The starting design is a 93-residue helical minibinder, set against a flavodoxin-like domain-containing protein from Methanomicrobiales. Every structure here is a computer model, and every shift in binding comes from prediction, not experiment.

Target: MILIVYYSGEGHTEKVATVLAEKVGGRLARIEPVSEVGMFRKGMMPMFGTRAEIRPMKTDLSDVDFLVVATPVWSRKVPPYVNEYLAGVKNAAGKPFSVLAEMGGSGGENAVEIVRKSLEAKGMRFVSSAVTVESEVDAGRFGPTIEEFARTIAGVAAPAS

Starting design: NHNLPDPSDEEIKELVELLKKHKENMDEEDYYSLLRGFYSIYIPEKKVDEFLKETYDKVLKKLKKFLKNITLKTAKKFFKELKKELKKWLKKQ

Predicted starting complex, target first:
């Protein structure tokens, strides 16, 4: 099973994750915050790697063959809800993963690196990443990026029959 | 220009405690991220990058001064000074 875990505040990350799921035959799992932070905390707190409560969700990867984490970029970092999910990941050792970052203008590579380091510390194997830009998502111009990303994931996660 | 809303005392206190805890491990990328994060509250991220291209050295100096003595009072002064630089830049646009 390909599991696509994502957080989406304004719908851009959700749109891109949904297209990816269709292309790879993946299962979507949305990270649901208990409450949303205000604009000051959204802008100022991500650099500290803060965590915030999320509703219960799947964190045990025993039955997962490939994990994708899709996240918006907040101040060159990731939202606290994504940090909370990452902290809860278990039974993940040796499993492959990819990262998708959706950004406004910059910081996508840094957000990818944060997620990558967290999952590698859990023993996971980094496969690939992709970055989409909010204005391109709004314009519907993210297809080639997601197609290439999906192809790599499908190539690794393909049933060995 | 008086339309840049202030954070609450509770929000500033929270930031003060995080800064005290982390300041000894902050590098140049962390300084940039903090300043970028502050200005992104008020203007779009694309505009923040334009603003910082012109103003980074000045506001970085203010940040480093603030980091030497982190209190609620000095944080409020620091944010007031950062907003002043943004207001000045917006008048030139």
């Amino acid at each position: 099973m390909i599991l696509i875990v994502y957080y989406s505040g304004e719908g851009h990350t959700e749109k891109v994750a949904t297209v990816l799921a269709e292309k790879v035959g993946g299962r979507l799992a949305r990270i649901e915050p208990v409450s949303e932070v205000g604009m000051f905390r959204k802008g100022m707190m991500p650099m500290f790697g803060t965590r915030a409560e999320i509703r219960p969700m799947k964190t045990d990867l025993s039955d997962v063959d490939f994990l994708v984490v899709a996240t918006p970029v907040w101040s060159r970092k990731v939202p606290p809800y994504v940090n909370e999910y990452l902290a809860g990941v278990k039974n993940a050792a040796g499993k492959p993963f990819s990262v998708l970052a959706e950004m406004g203008g910059s910081g996508g590579e840094n957000a990818v690196e944060i997620v990558r380091k967290s999952l590698e510390a859990k023993g996971m194997r980094f496969v690939s990443s992709a970055v989409t830009v909010e204005s391109e998502v709004d314009a519907g111009r993210f297809g080639p990026t997601i197609e290439e990303f999906a192809r790599t994931i499908a190539g690794v996660a393909a049933p060995a029959s | 220009n008086h339309n840049l809303p202030d954070p609450s005392d509770e929000e500033i206190k929270e930031l003060v405690e995080l800064l005290k805890k982390h300041k000894e491990n902050m590098d140049e990328e962390d300084y940039y991220s903090l300043l970028r994060g502050f200005y992104s509250i008020y203007i779009p991220e694309k505009k923040v990058d334009e603003f910082l291209k012109e103003t980074y050295d000045k506001v970085l100096k203010k940040l480093k001064k603030f980091l030497k003595n982190i209190t609620l009072k000095t944080a409020k002064k620091f944010f007031k000074e950062l907003k002043k630089e943004l207001k000045k830049w917006l008048k030139k646009q």

The binder's first two helices cover a greasy stretch of target helix that presents F40, M44, M45, M47 and F48. Binder L15 sits in the middle, touching four of these, with L18, L19, L34, F38 and I41 around it. At the edges, binder E11 and E14 form salt bridges with target R41, while E29 and R36 reach target loops at R76 and S106. Each new design is built on the best so far, the incumbent, and compared with it.

E11→Q/Y31→K/R36→H brings a predicted gain and becomes the incumbent. In helix 1, Q11 still leans on target F40 but gives up its salt bridge to R41. In helix 2, H36 stays against target R76 and loses the hydrogen bond to S106, while binder S33 picks up one to the backbone of target S75. Position 31 has no steady contact. Removing a positive charge beside R76 may help, though the three changes cannot be separated.

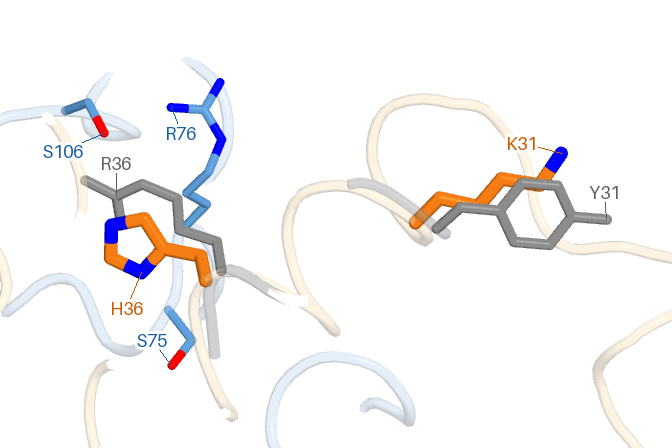
R36→H and Y31→K near target S75, R76 and S106, with old side chains gray, new ones orange and target residues blue. Dashes in these pictures mark polar contacts in a single prediction; the text goes by what most predictions agree on, which may be fewer bonds.

L4→F/L15→V/L19→M scores about level, so the incumbent stays. The shorter V15 holds target F40 and M44 but no longer reaches F48, which M19 still touches and binder L34 now joins. That extra contact may offset the loss. Position 4 remains off the interface.

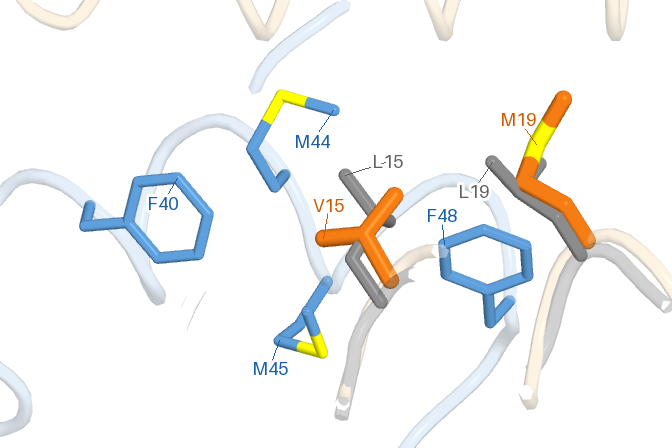
L15→V and L19→M with target F40, M44, M45 and F48.

P7→V/F38→L/S40→Y is far inferior by the score. V7 keeps the proline's contact with target F40, but L38 loses the phenylalanine's hold on M44. The binder's small S40, which only grazed the target, becomes a ring against M39 and K42. Binder L15 and L34 each lose a hydrophobic partner too, suggesting that the new contacts cost some central packing.

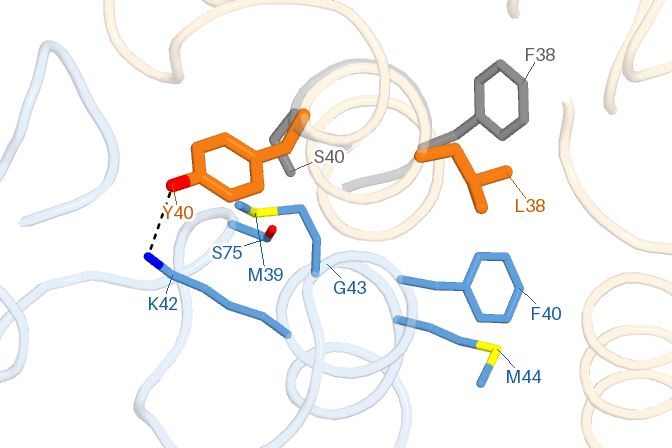
S40→Y and F38→L beside target M39, F40, K42, G43, M44 and S75.

With L15→I/L19→P/H36→N, the predicted loss is large, and the model cannot place the binder reliably. The leucines had covered target F40, M44 and F48, and the histidine lay on R76. Proline inside helix 1 is the natural suspect, since it lacks the backbone NH that helical hydrogen bonding needs.

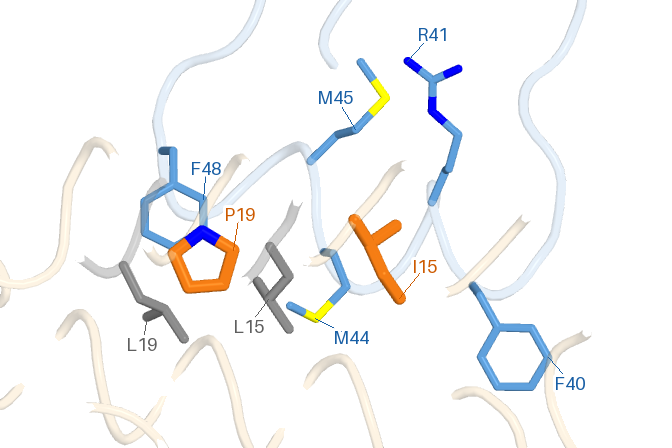
L15→I and L19→P with target F40, R41, M44, M45 and F48.

Q11→V/L19→W/D30→V also falls far below the incumbent. V11 trades target F40 for R41, and the bulky W19 spans M44 and F48, while binder L15 loses both F40 and F48. At the start of helix 2, V30 cannot keep the aspartate's salt bridge to target K77 and hardly reaches M47. Crowding in the middle and a lost charge at the edge could both contribute.

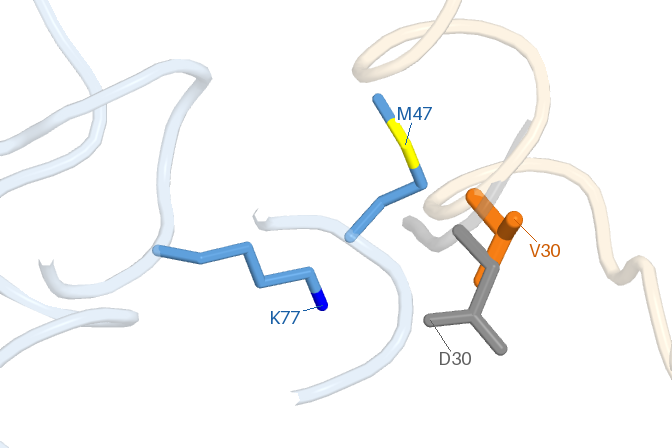
D30→V next to target M47 and K77.

A large predicted loss follows L15→M/S33→G/H36→N. M15 keeps target F40 and M44 but drops F48, and N36 remains on R76. Binder S33 had touched target M47 and K77 and hydrogen-bonded to the S75 backbone. Glycine gives up all of that, and its flexibility may also loosen helix 2.

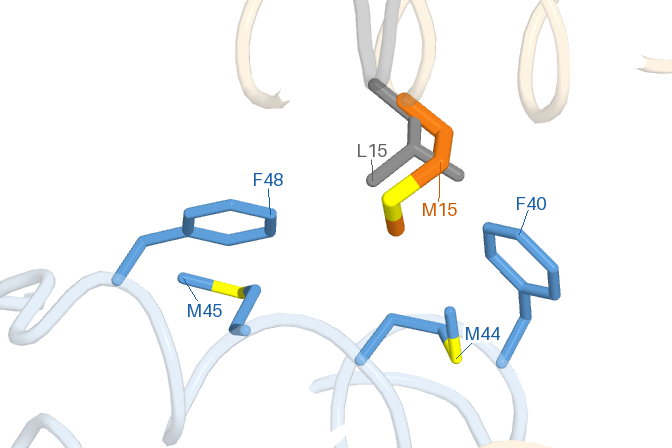
L15→M among target F40, M44, M45 and F48.

L15→M/S33→D/H36→F comes out roughly even and is not kept. M15 again misses target F48, so the previous loss probably owes more to G33 or N36 than to the methionine. D33 replaces the serine's backbone bond with salt bridges to target R76 and K77 and a hydrogen bond to N110, while F36 rests on S75 and R76. An acid suits this basic loop chemically, yet the combination earns no advantage.

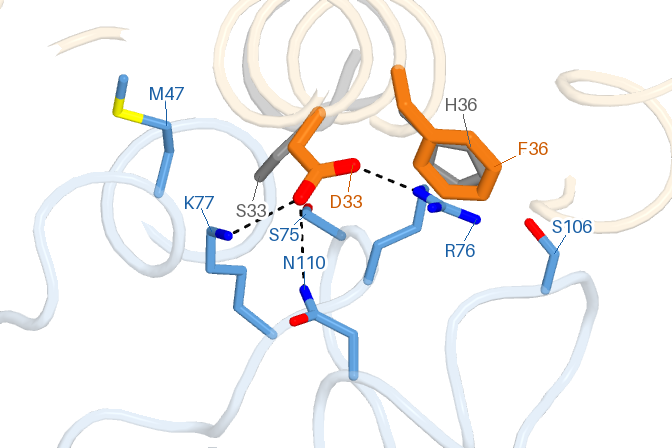
S33→D and H36→F with target M47, S75, R76, K77, S106 and N110.

E14→D/S33→L/E45→T is far inferior by the score and yields no trustworthy pose. Binder E14 had paired with target R41, while S33 and helix 3's E45 both hydrogen-bonded to the backbone of target S75. Leucine cannot make such a side-chain bond, and the shorter aspartate and threonine may not reach, so three polar anchors are at risk together.

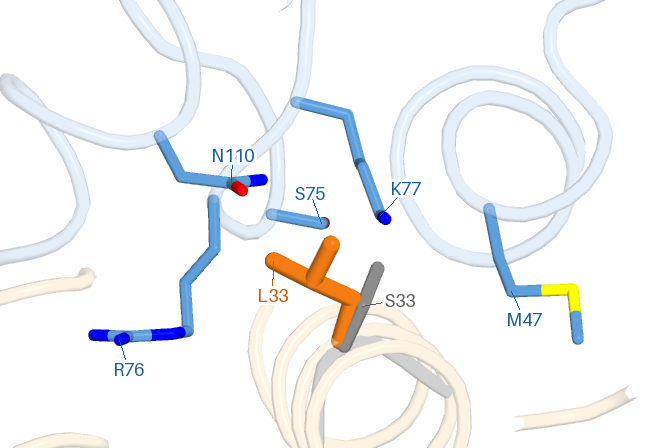
S33→L, laid onto the earlier design's pose, near target M47, S75, R76, K77 and N110.

For E14→W/H22→N/G37→L, the result is a large predicted loss, with the binder's position left uncertain. Tryptophan removes the charge that met target R41, and asparagine removes the ring that lay on F48. Binder G37 sits just off target G43, M44 and S75, where a leucine may not fit.

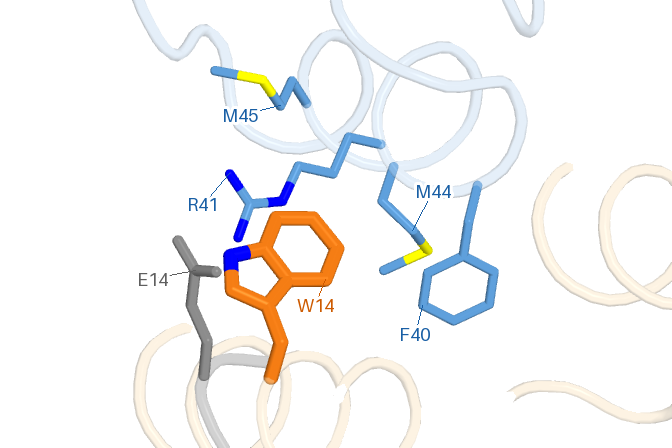
E14→W with target F40, R41, M44 and M45.

P7→M/E14→Y/E29→Y scores far lower as well, again without a dependable pose. The proline had touched target F40, and the glutamates had paired with R41 and R76 on opposite sides of the hydrophobic patch. Neutral tyrosines cannot replace those salt bridges, a plausible reason for the drop.

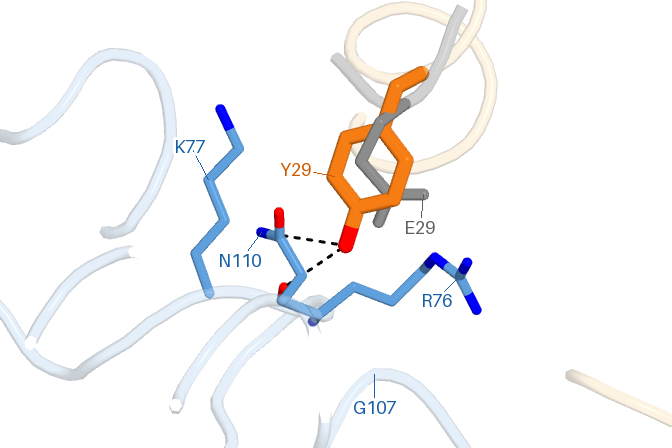
E29→Y near target R76, K77, G107 and N110.

P7→F/K13→E/L18→Q is superior by the score and takes over as incumbent. In the loop before helix 1, F7 meets target F40 as the proline did, now with an aromatic ring. Q18 keeps the leucine's contact with target F48 but lets go of M45, and position 13 stays out of contact. Binder L34 regains target M47 as S33 loses it. Better packing on F40 is possible, but the contacts do not settle the cause.

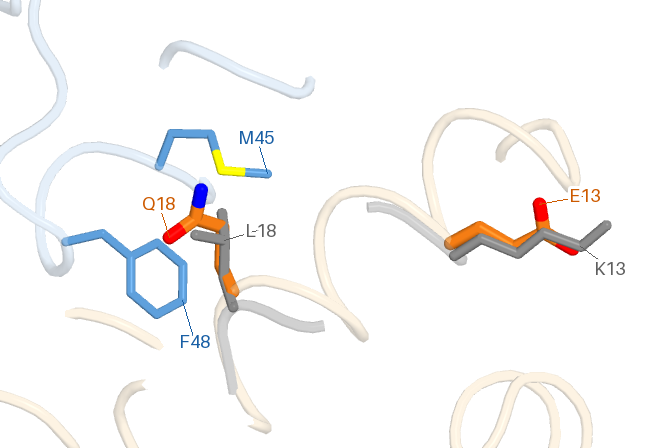
L18→Q and K13→E with target M45 and F48.

Q18→V/Y32→Q/L34→Y gives a predicted loss. All three keep their target partners: F48 for position 18, R76 for 32, and M44 and M47 for 34. Binder L15 does slip off F48. The fit may simply be poorer, with no ring at 32 to lie against the arginine and a polar hydroxyl brought toward the methionines.

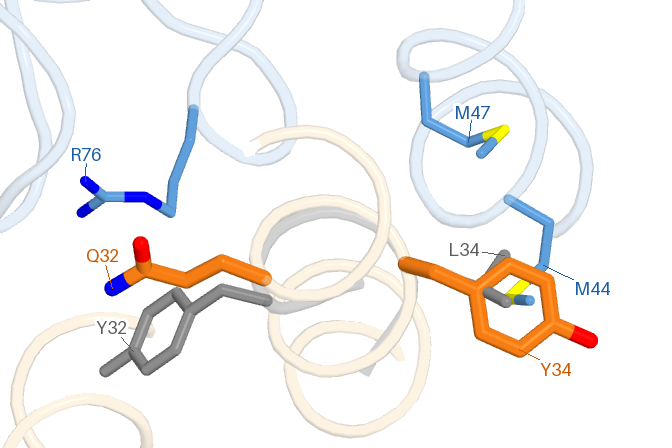
L34→Y and Y32→Q against target M44, M47 and R76.

G37→H/S40→K/E45→R proves far inferior by the score. H37 makes new hydrogen bonds to the backbone of target M39, F40 and G43, but the pose shifts and binder L15 loses M45 and F48. K40 finds no steady partner, and R45 loses the glutamate's hydrogen bond to the backbone of target G104. A side chain at 37 probably wedges the helices apart, at a cost its new bonds do not repay.

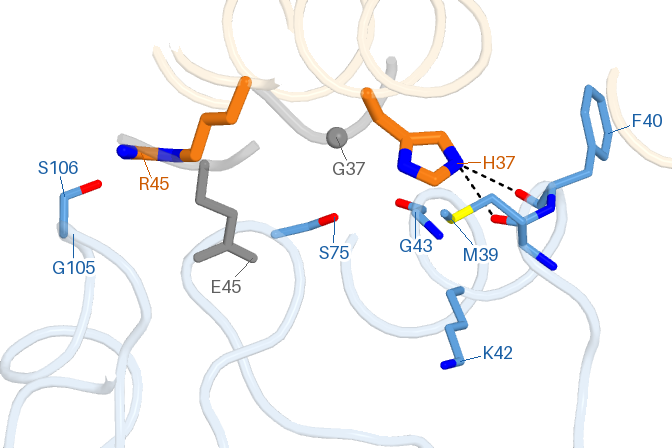
G37→H and E45→R with target M39, F40, K42, G43, S75, G105 and S106.

E45→D/T55→V/D57→P delivers a predicted gain and is carried forward. All three lie in helix 3. D45 stays against target G104 without the glutamate's backbone hydrogen bond, and positions 55 and 57 have no steady target contact before or after. The interface offers no clear explanation, and the effect may come through the binder's own shape.

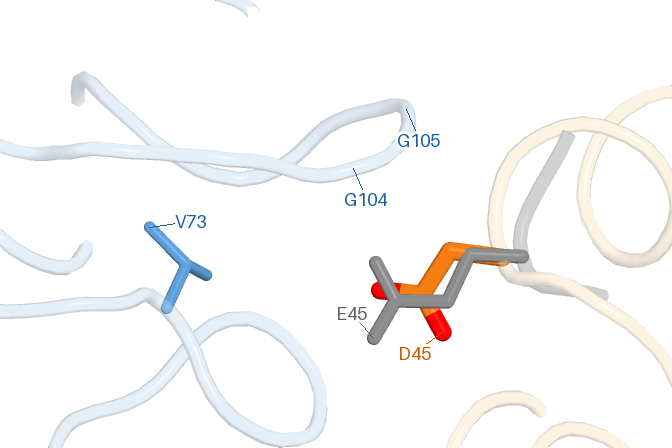
E45→D beside target V73, G104 and G105.

Q11→Y/F38→L/D45→G suffers a large predicted loss, and no reliable pose emerges. The original residues touched target F40, M44 and G104, respectively. Both designs with leucine at 38 have fared badly, hinting that M44 is better served by phenylalanine, though neither tests that change alone.

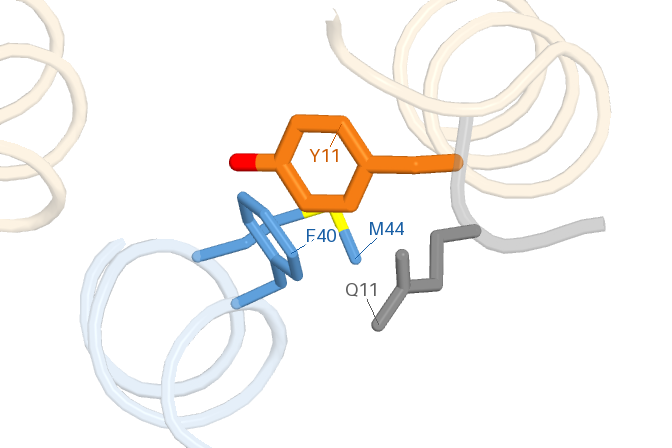
Q11→Y near target F40 and M44.

By the score, G37→W/I41→Y/D45→Q is far inferior. W37 presses on target F40, G43 and M47, but binder L15 comes away from F40 and M45. Y41 keeps only M39 of the isoleucine's partners, losing G43 and M44, and Q45 merely brushes the G104 loop. As with leucine and histidine, added bulk at 37 accompanies a steep drop, consistent with too little room there.

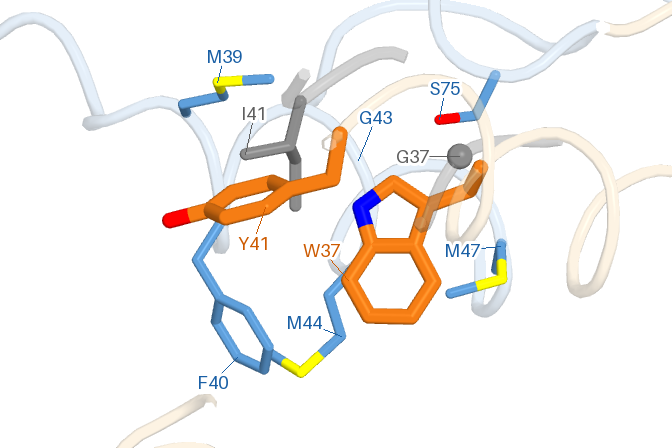
G37→W and I41→Y with target M39, F40, G43, M44, M47 and S75.

F7→Y/E29→D/F38→H produces a large predicted loss. Y7 still touches target F40, D29 still pairs with R76 and now hydrogen-bonds to N110, and H38 still meets M44. Elsewhere, binder L15 loses target F48 and I41 loses G43. Such modest differences explain little, though more polar rings may suit the greasy F40 and M44 poorly.

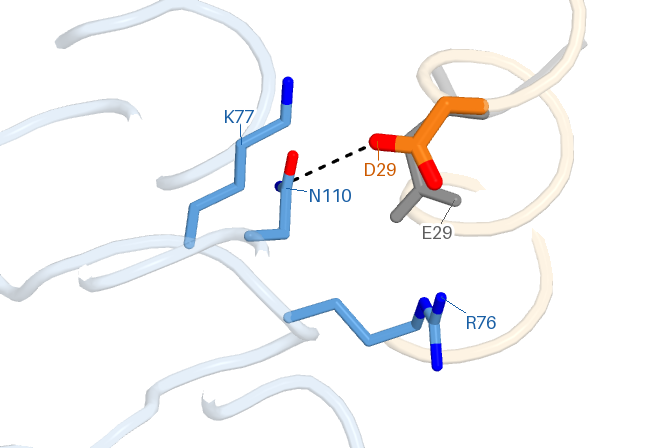
E29→D with target R76, K77 and N110.

The best design overall is therefore the incumbent carrying P7→F/E11→Q/K13→E/L18→Q/Y31→K/R36→H/E45→D/T55→V/D57→P. It is far superior to the start by the score, and its interface is modelled with confidence.

Final design: NHNLPDFSDEQIEELVEQLKKHKENMDEEDKYSLLHGFYSIYIPDKKVDEFLKEVYPKVLKKLKKFLKNITLKTAKKFFKELKKELKKWLKKQ

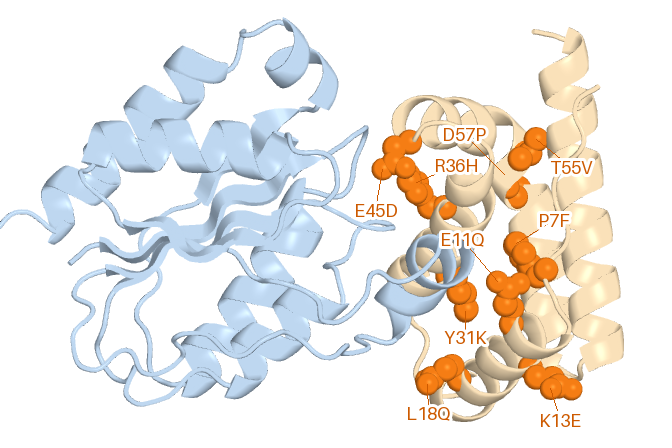
The whole final complex, with the target pale blue, the binder pale orange and the side chains that differ from the start as orange spheres.

The predictions favor a binder that covers target F40, M44, M45, M47 and F48 with closely fitted hydrophobic side chains: leucines at binder positions 15, 19 and 34, phenylalanines at 7 and 38, and isoleucine at 41. Valine or methionine at 15 and methionine at 19 appear tolerable, and glutamine serves at 11 and 18. Around that core, the favored design sets acids against the target's bases, with binder E14 on R41, E29 on R76 and D30 on K77. Binder Y32 and H36 lie against R76, a small polar residue at 33 meets the same loop, and D45 and D49 reach target G104 and S106.

Because the changes came in groups, these preferences are inferences. The predictions argue for keeping glycine at binder position 37 and a small residue at 40, and for avoiding proline in the middle of helix 1, replacements for F38, and the loss of the flanking acids. Above all, they disfavor extra bulk that makes new contacts while lifting L15 off the hydrophobic patch.